Client: Which residue stands out at this site?

Consultant: An arginine midway along a helix, within reach of both antibody chains, with hydrophobic residues nearby. The target is an RNA polymerase sigma-70 region 2 domain-containing protein from Paenibacillus.

Client: The target sequence is: MDTDELIELVRLHGKSIYGFCYKLTGNKEDTDDLYQETFLKAVKLRPKMDASRNPKAFLISIAIRLHDRRAFGRSAVSGCV

The starting antibody Fv is: VH: QVQLVQSGAEVKKPGSSVKVSCKASGGTSSSSIISWVRQAPGQGLEWMGWIVLLGDVANYAQKFQGRVIITADESSNTAYMELNSLKSEDTAVYYCAKLSELRDYLDDEDYTNVLHIWGQGTMVTVSS VL: DIVLTQTPLSLPVSLGDQASISCRSSQSVLDDDEDGFIHWYLQKPGQSPKLLIYKHSILASGVPDRFSGSGSGTDFTLKISRVEAEDLGVYFCSQAGPDLRYTFGAGTKLELK

Predicted structure:
Amino acid sequence: MDTDELIELVRLHGKSIYGFCYKLTGNKEDTDDLYQETFLKAVKLRPKMDASRNPKAFLISIAIRLHDRRAFGRSAVSGCV
Amino acid sequence: QVQLVQSGAEVKKPGSSVKVSCKASGGTSSSSIISWVRQAPGQGLEWMGWIVLLGDVANYAQKFQGRVIITADESSNTAYMELNSLKSEDTAVYYCAKLSELRDYLDDEDYTNVLHIWGQGTMVTVSS
Amino acid sequence: DIVLTQTPLSLPVSLGDQASISCRSSQSVLDDDEDGFIHWYLQKPGQSPKLLIYKHSILASGVPDRFSGSGSGTDFTLKISRVEAEDLGVYFCSQAGPDLRYTFGAGTKLELK
């Protein structure tokens, strides 16, 4: 997926992804961070993504996995870093 | 710790539908990604699709597209898998399984994508 | 889709034997920037699959060190240094890329001679 494809994904799905990120985090500062990280990760993963299949589900799955990393880190009980 | 508890076994006739539930409890279960995986008797594991419990976002294996509907009830942290137009070949144990972030000794950004927590399974028997 | 081929399909052993199980992928599951991973599960009779090894070589919590995993590219191996009765069952390898589309090997049944 190239830069033009990413811009189109943001145009088509950005608002709903932002709303989903807010649902996960509950505040604007954390939402803005999660939203930004979600699309940055999507750019990194674009060679593995099929935008024509279900790009919204893919983006939401990234947001969840990034959010879980933050929750996991706050629990602080992982024995390894 | 998250636990996944599934609904009980079902006996169905060909052509009917089945809806299996998978309730997630404990931990931060509301943000879970739940996969459905089935296993016919004496056979291997077959991935059917996944859903995000927080909302109505699902993704399906191509083989099951059009026959399976995966939904979630956010208020109860429960995923559902409905399989329509049942055939005898659909006789299987149906599992739900949760994706978990497993951190190793390395601090890297890569996802393992492992199905860590599994429900107990639901036997669905399709017979005349 | 990535096809995982396990060999052997059945592995008869005596307790105390060393066991080795192979999983071969149709395409490389590892790459430079987006590591694909092989995971191993054990399914005992009447039970759900249980994670043994993730990221092809890291033991899950509570798994004894007689288990090991190795491999890269397309060829992956699970080894048991000394088989115990609790190790009997069916072993599956599995993979998924970033899109969370899972595939599984057909399984290897570890059973007594």
């Amino acid at each position: 997926m190239d830069t033009d494809e990413l811009i189109e994904l943001v145009r088509l799905h950005g608002k709903s992804i932002y709303g989903f990120c807010y649902k996960l985090t509950g505040n604007k500062e954390d939402t803005d961070d999660l939203y930004q990280e979600t699309f940055l990760k999507a750019v990194k993963l674009r060679p593995k993504m099929d935008a024509s299949r279900n790009p919204k589900a893919f983006l939401i799955s990234i947001a969840i996995r990034l959010h879980d990393r933050r929750a996991f880190g706050r629990s602080a009980v992982s024995g390894c870093v | 710790q998250v636990q996944l508890v599934q609904s009980g076994a079902e006996v169905k006739k060909p052509g009917s539908s089945v809806k299996v539930s998978c309730k997630a409890s404990g931990g931060t279960s509301s943000s879970s990604i739940i996969s459905w995986v089935r296993q016919a008797p004496g056979q291997g594991l077959e991935w059917m699709g996944w859903i995000v419990l927080l909302g109505d976002v699902a993704n399906y294996a191509q083989k099951f597209q059009g026959r399976v509907i995966i939904t979630a009830d956010e208020s109860s942290n429960t995923a559902y898998m409905e399989l329509n137009s049942l055939k005898s070949e659909d006789t299987a144990v149906y599992y739900c399984a949760k994706l978990s972030e497993l951190r190793d000794y390395l601090d890297d950004e890569d996802y393992t994508n492992v199905l860590h927590i599994w429900g107990q399974g639901t036997m669905v028997t399709v017979s005349s | 889709d990535i096809v995982l081929t396990q060999t052997p399909l059945s592995l008869p052993v005596s307790l105390g034997d060393q066991a080795s199980i192979s999983c071969r992928s149709s395409q490389s599951v590892l790459d430079d920037d987006e590591d694909g991973f092989i995971h191993w599960y054990l399914q005992k009779p009447g039970q759900s699959p249980k994670l043994l090894i993730y990221k092809h070589s890291i033991l899950a919590s509570g798994v004894p060190d007689r288990f090991s995993g190795s491999g890269s590219g397309t060829d992956f191996t699970l080894k048991i240094s000394r088989v115990e009765a609790e190790d009997l069952g069916v072993y599956f390898c599995s993979q998924a890329g970033p899109d969370l589309r899972y595939t599984f090997g057909a399984g290897t049944k570890l059973e007594l001679k």

Consultant: Every structure and outcome here is a prediction, with no measured affinity behind it. Numbering runs sequentially along each chain. Antibody residues carry VH or VL; all others are the target's.

Client: The first mutant combines VH W50Y, VH Y111L and VL L100H. VH Trp50 rests on Ala57 and Ser61, VH Tyr111 on Lys41, Arg65 and Arg69, and VL Leu100 on Arg65. How does affinity change?

Consultant: Predicted affinity falls sharply, and the complex cannot be placed reliably. Shrinking two aromatics and making a leucine polar may remove too much packing, but no single substitution can be blamed.

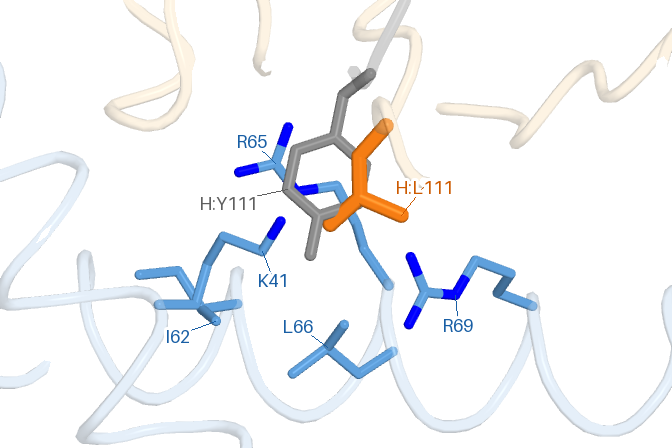
VH Y111L near Lys41, Arg65 and Arg69, with the old side chain gray, the new one orange and target residues blue. The close-ups each come from a single predicted structure, whose polar contacts are dashed; the text counts only contacts that most of the models share.

Client: In CDR-H2, VH Asn59 only grazes Asn54. Does VH N59T improve binding?

Consultant: No, predicted binding stays about the same. Threonine packs against Asn54, apparently a fair exchange for a marginal contact.

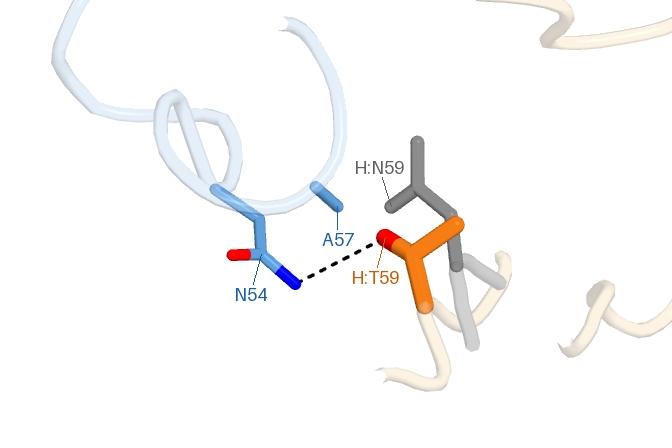
VH N59T beside Asn54 and Ala57.

Client: VL Leu100, in CDR-L3, lies against Arg65. Is VL L100F alone positive, negative or null?

Consultant: Positive, in the prediction, making this the best design so far. Phenylalanine covers both Ser61 and Arg65, and an aromatic face plausibly suits arginine's flat, charged end. The pose shifts too: VH Asn59 gains a hydrogen bond to Asn54, while VH Glu74 loses its salt bridge to Lys23.

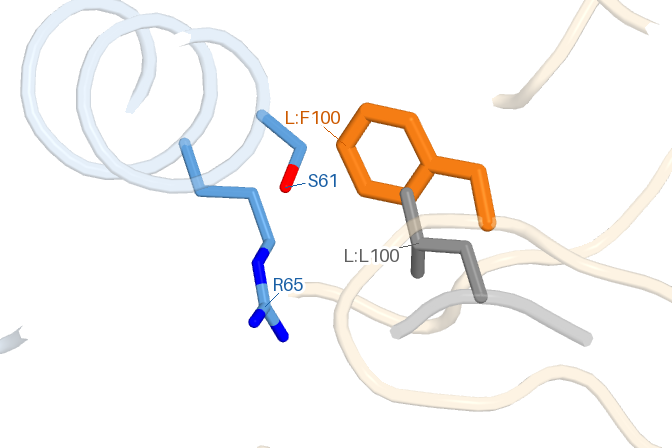
VL L100F with Ser61 and Arg65.

Client: VH Asn59 now has that hydrogen bond and touches Ala57. Is VH N59T on this background tighter, looser or the same?

Consultant: Much looser, as modelled. Threonine merely brushes Arg53, Asn54 and Ala57, and the pose moves. The once harmless substitution probably hurts because the asparagine now has a bond to lose.

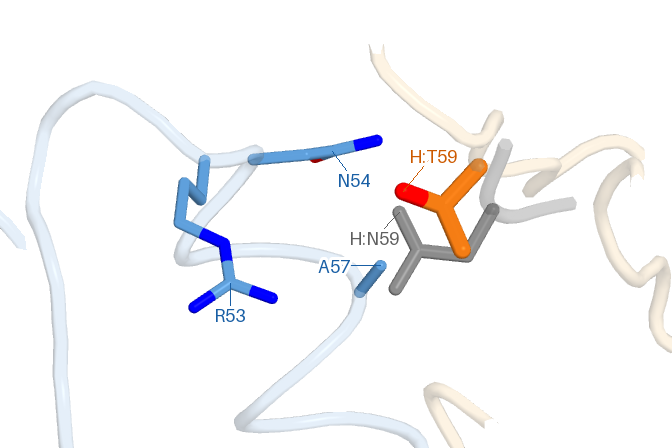
VH N59T near Arg53, Asn54 and Ala57.

Client: VH Val52, in CDR-H2, sits against Phe20 and Ile64. What does VH V52A do?

Consultant: Predicted affinity drops. Alanine hardly reaches either residue, likely leaving this hydrophobic patch underfilled.

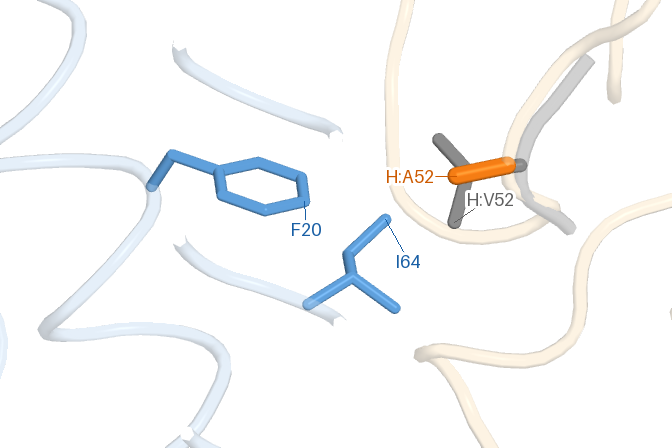
VH V52A facing Phe20 and Ile64.

Client: In CDR-H3, VH Leu102 contacts Asp68, Arg69 and Phe72, and its backbone hydrogen-bonds to Asp68. Does VH L102W help?

Consultant: No, computed binding is roughly unchanged. Tryptophan lies against Asp68, Ala71 and Phe72 but lacks the backbone bond, so gains and losses may cancel.

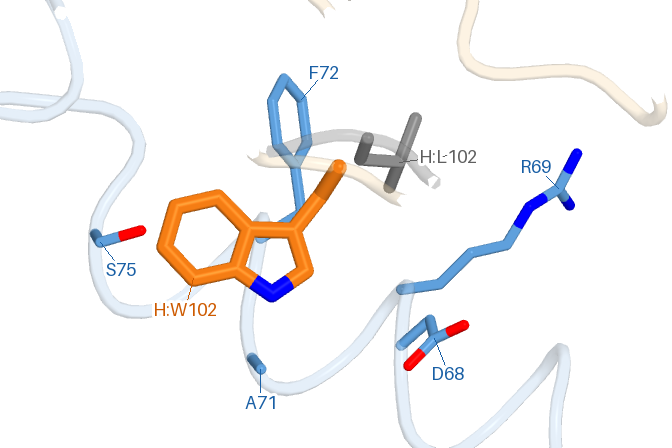
VH L102W among Asp68, Arg69, Ala71 and Phe72.

Client: And replacing that leucine with something small, VH L102S: positive, negative or null?

Consultant: Null, by prediction. Serine keeps the backbone bond and the Phe72 contact, and adds a hydrogen bond to Asp68. Hydrophobic bulk seems dispensable here.

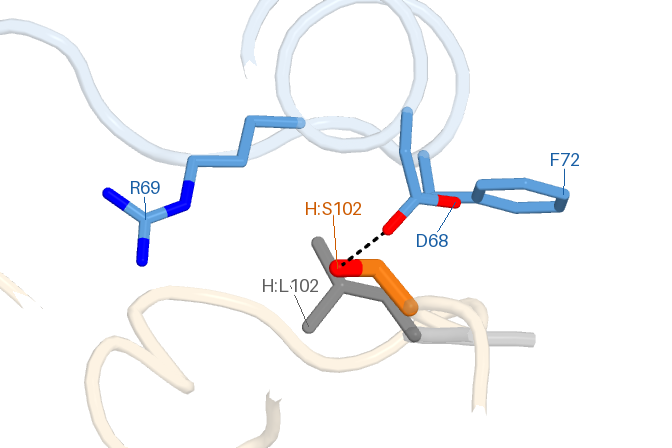
VH L102S with Asp68, Arg69 and Phe72.

Client: What is the verdict on the leucine's isomer, VH L102I?

Consultant: Looser, in the model. Isoleucine keeps no consistent target contact. Since both larger and smaller residues are tolerated, its branching next to the backbone may be what unsettles the loop.

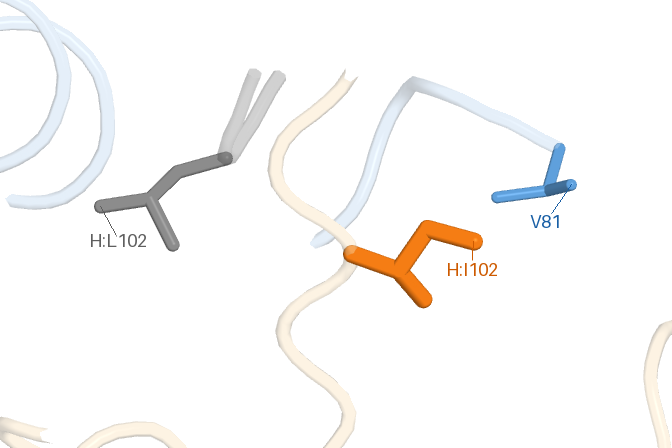
VH L102I with Val81, the old binder laid onto the new pose.

Client: VH Val57, in CDR-H2, nestles against Ala57 and Ile60 of the target. How does VH V57W affect affinity?

Consultant: Predicted affinity falls steeply. Tryptophan reaches Phe20, Lys56 and Ile60, but the pose shifts, and VH Ala58 and VH Asn59 both lose their hydrogen bonds to Asn54. The ring is probably too large to let the loop sit as before.

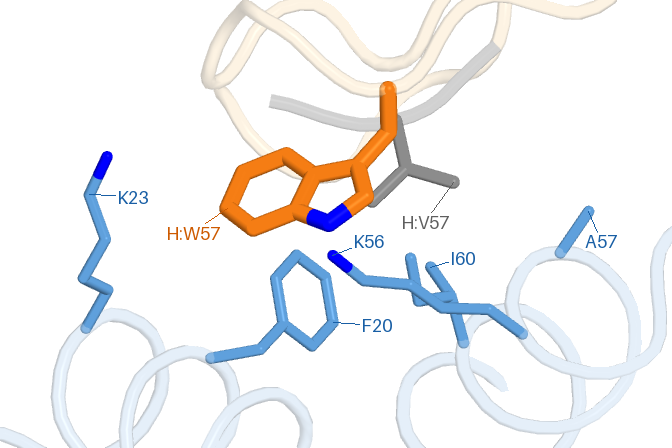
VH V57W among Phe20, Lys23, Lys56, Ala57 and Ile60.

Client: VL Asp33, in CDR-L1, has no lasting target contact. Does VL D33N bind better?

Consultant: No, it is predicted to bind worse. Asparagine skims Lys41 and Lys44, and VH Leu102 loses its hold on Asp68 and Arg69. Removing a negative charge near two lysines may weaken attraction even without direct contact.

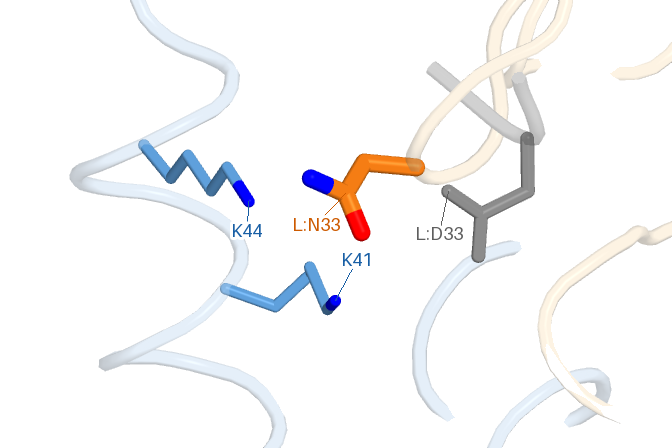
VL D33N near Lys41 and Lys44, the old binder laid onto the new pose.

Client: VH Asn113, in CDR-H3, now only brushes Arg65. Which way does VH N113Y go?

Consultant: The computed effect is positive, so it joins VL L100F in the best design so far. Tyrosine packs against Arg65 and hydrogen-bonds to Asp68. A ring tipped with a hydroxyl can serve both, which seemingly outweighs VH Leu102 letting go of Asp68 and Arg69.

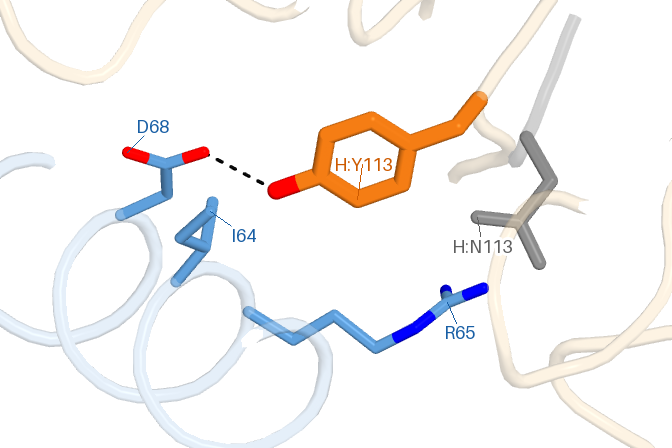
VH N113Y with Ile64, Arg65 and Asp68.

Client: In the same loop, VH Glu101 sits close to the like-charged Asp68. Is VH E101Y tighter, looser or the same?

Consultant: About the same, as predicted. Tyrosine removes that pairing and contacts Asp68, Arg69 and Phe72, but VH Arg103 loses its own Phe72 contact, perhaps offsetting the benefit.

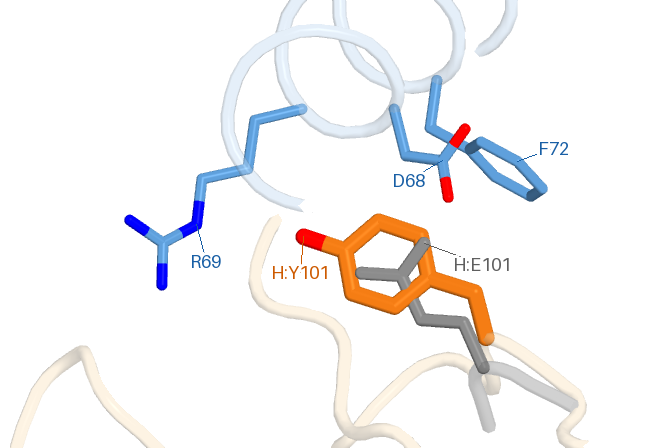
VH E101Y beside Asp68, Arg69 and Phe72.

Client: VH Ala58, in CDR-H2, hydrogen-bonds to Asn54 through its backbone. What follows from VH A58V?

Consultant: Predicted affinity declines. The bond survives, but neighbouring VH Asn59 stops packing against Asn54. The branched side chain may nudge the loop, though the contacts offer only a partial explanation.

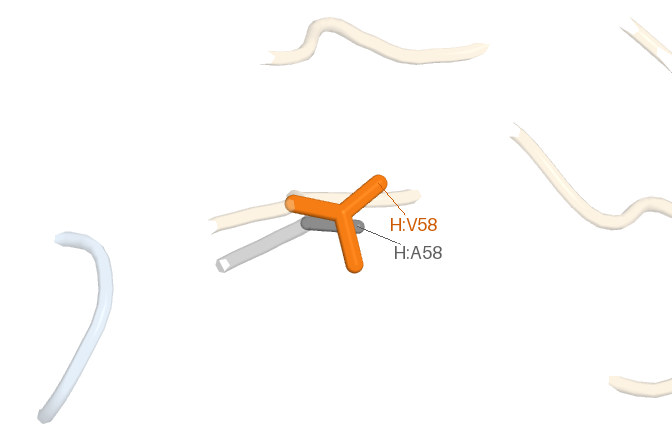
VH A58V, with no target residue close enough to draw.

Client: VL Leu30, in CDR-L1, makes no regular contact with the target. Does VL L30V strengthen binding?

Consultant: No, modelled binding stays about level. Valine makes none either, consistent with a conservative change outside the contact surface.

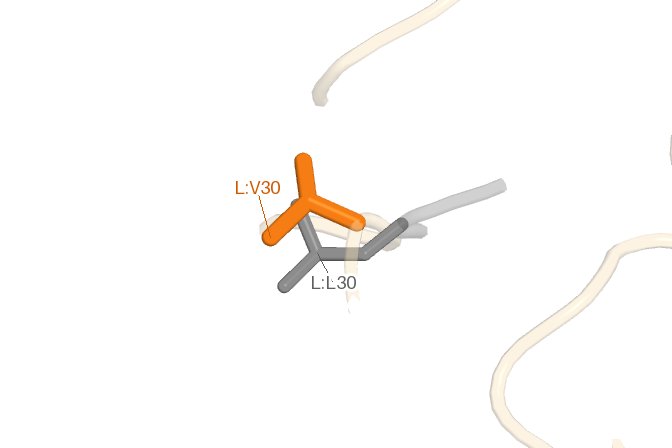
VL L30V, with no target residue near enough to show.

Client: Back to VH Val57, against Ala57 and Ile60. Is VH V57I positive, negative or null?

Consultant: The prediction is null. Isoleucine touches the same pair, so an extra methylene apparently fits where tryptophan's ring does not. The best design so far keeps valine.

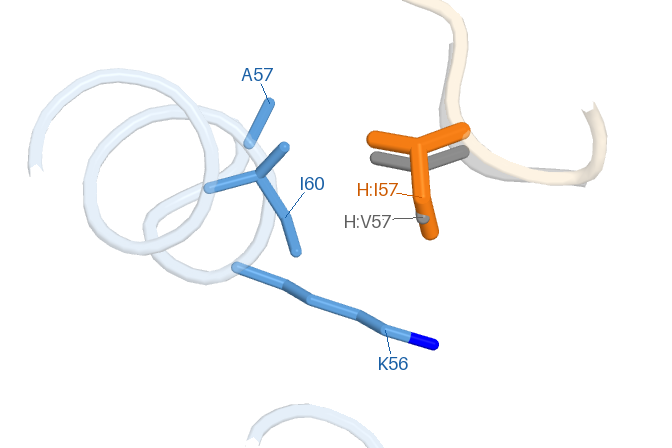
VH V57I near Lys56, Ala57 and Ile60.

Client: What about VH V57I together with VL H56D and VL A96I? Neither VL His56, in CDR-L2, nor VL Ala96, in CDR-L3, touches the target steadily.

Consultant: Predicted binding is tighter, and all three enter the best design so far. VH Ile57 keeps valine's partners, and neither new VL residue makes steady contact. However, VL Asp31 gains a salt bridge to Lys48, the VL Gly97 backbone bonds to Arg65, and VL Phe100 reaches Ile64. Since VH V57I alone changes little, the VL substitutions may help indirectly, through loop shape or overall charge, but neither can be singled out.

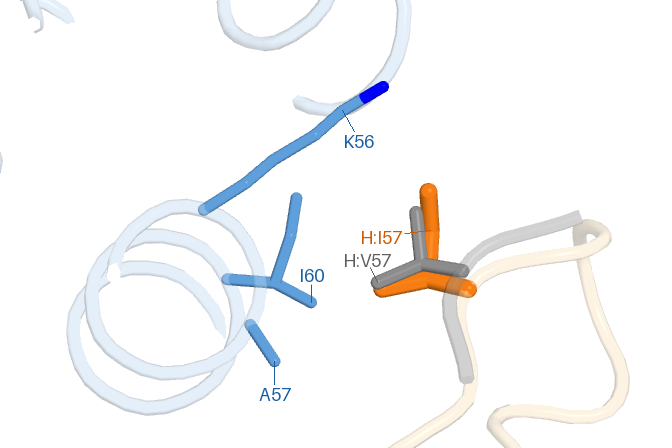
VH V57I, one of the three substitutions, with Lys56, Ala57 and Ile60.

Client: VH Asp107, in CDR-H3, has no persistent target contact. How does affinity respond to VH D107N?

Consultant: Predicted affinity holds steady, and the substitution is not kept. Asparagine also stays clear of the target, so this charge seems to matter little.

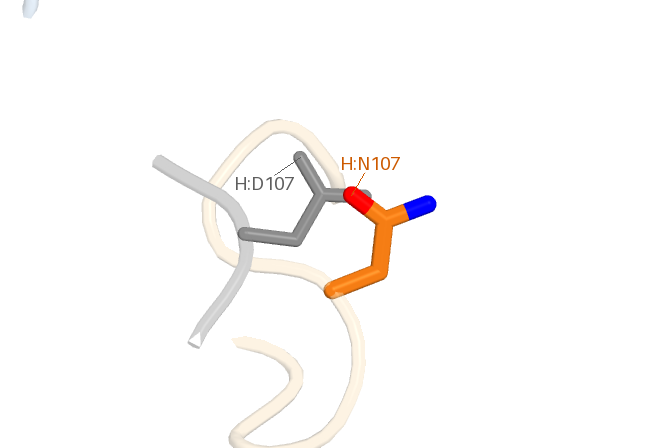
VH D107N, with no target residue close enough to appear.

Client: Which design is best overall?

Consultant: The one carrying VH V57I, VH N113Y, VL H56D, VL A96I and VL L100F. It is predicted to bind far better than the start, with a confidently modelled interface.

Its sequence is: VH: QVQLVQSGAEVKKPGSSVKVSCKASGGTSSSSIISWVRQAPGQGLEWMGWIVLLGDIANYAQKFQGRVIITADESSNTAYMELNSLKSEDTAVYYCAKLSELRDYLDDEDYTYVLHIWGQGTMVTVSS VL: DIVLTQTPLSLPVSLGDQASISCRSSQSVLDDDEDGFIHWYLQKPGQSPKLLIYKDSILASGVPDRFSGSGSGTDFTLKISRVEAEDLGVYFCSQIGPDFRYTFGAGTKLELK

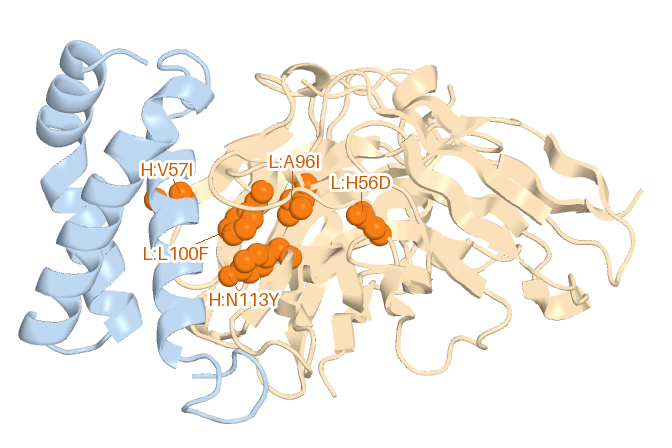
The whole final complex, target pale blue and antibody pale orange, with side chains that differ from the start as orange spheres.

Client: So what does this target want from a binder?

Consultant: The predictions favor aromatics around Arg65: phenylalanine at VL 100, also covering Ser61 and Ile64, and tyrosine at VH 113, also bonding to Asp68. The patch formed by Phe20, Ala57, Ile60 and Ile64 suits medium aliphatic side chains, with valine at VH 52 and valine or isoleucine at VH 57. Asn54 takes hydrogen bonds from the VH Ala58 backbone and VH Asn59. The basic residues suit an acidic CDR-L1, where VL Asp31, VL Asp33 and VL Glu34 end up paired with Lys48, Lys44 and Arg69 respectively.

The predictions argue against shrinking VH Val52, tryptophan at VH 57, valine at VH 58, isoleucine at VH 102, neutralizing VL Asp33, and changing VH Trp50, VH Tyr111 and VL Leu100 together as in the first mutant. They also disfavor threonine at VH 59 once the asparagine there bonds to Asn54, so a substitution tolerated in one pose needs judging afresh in another.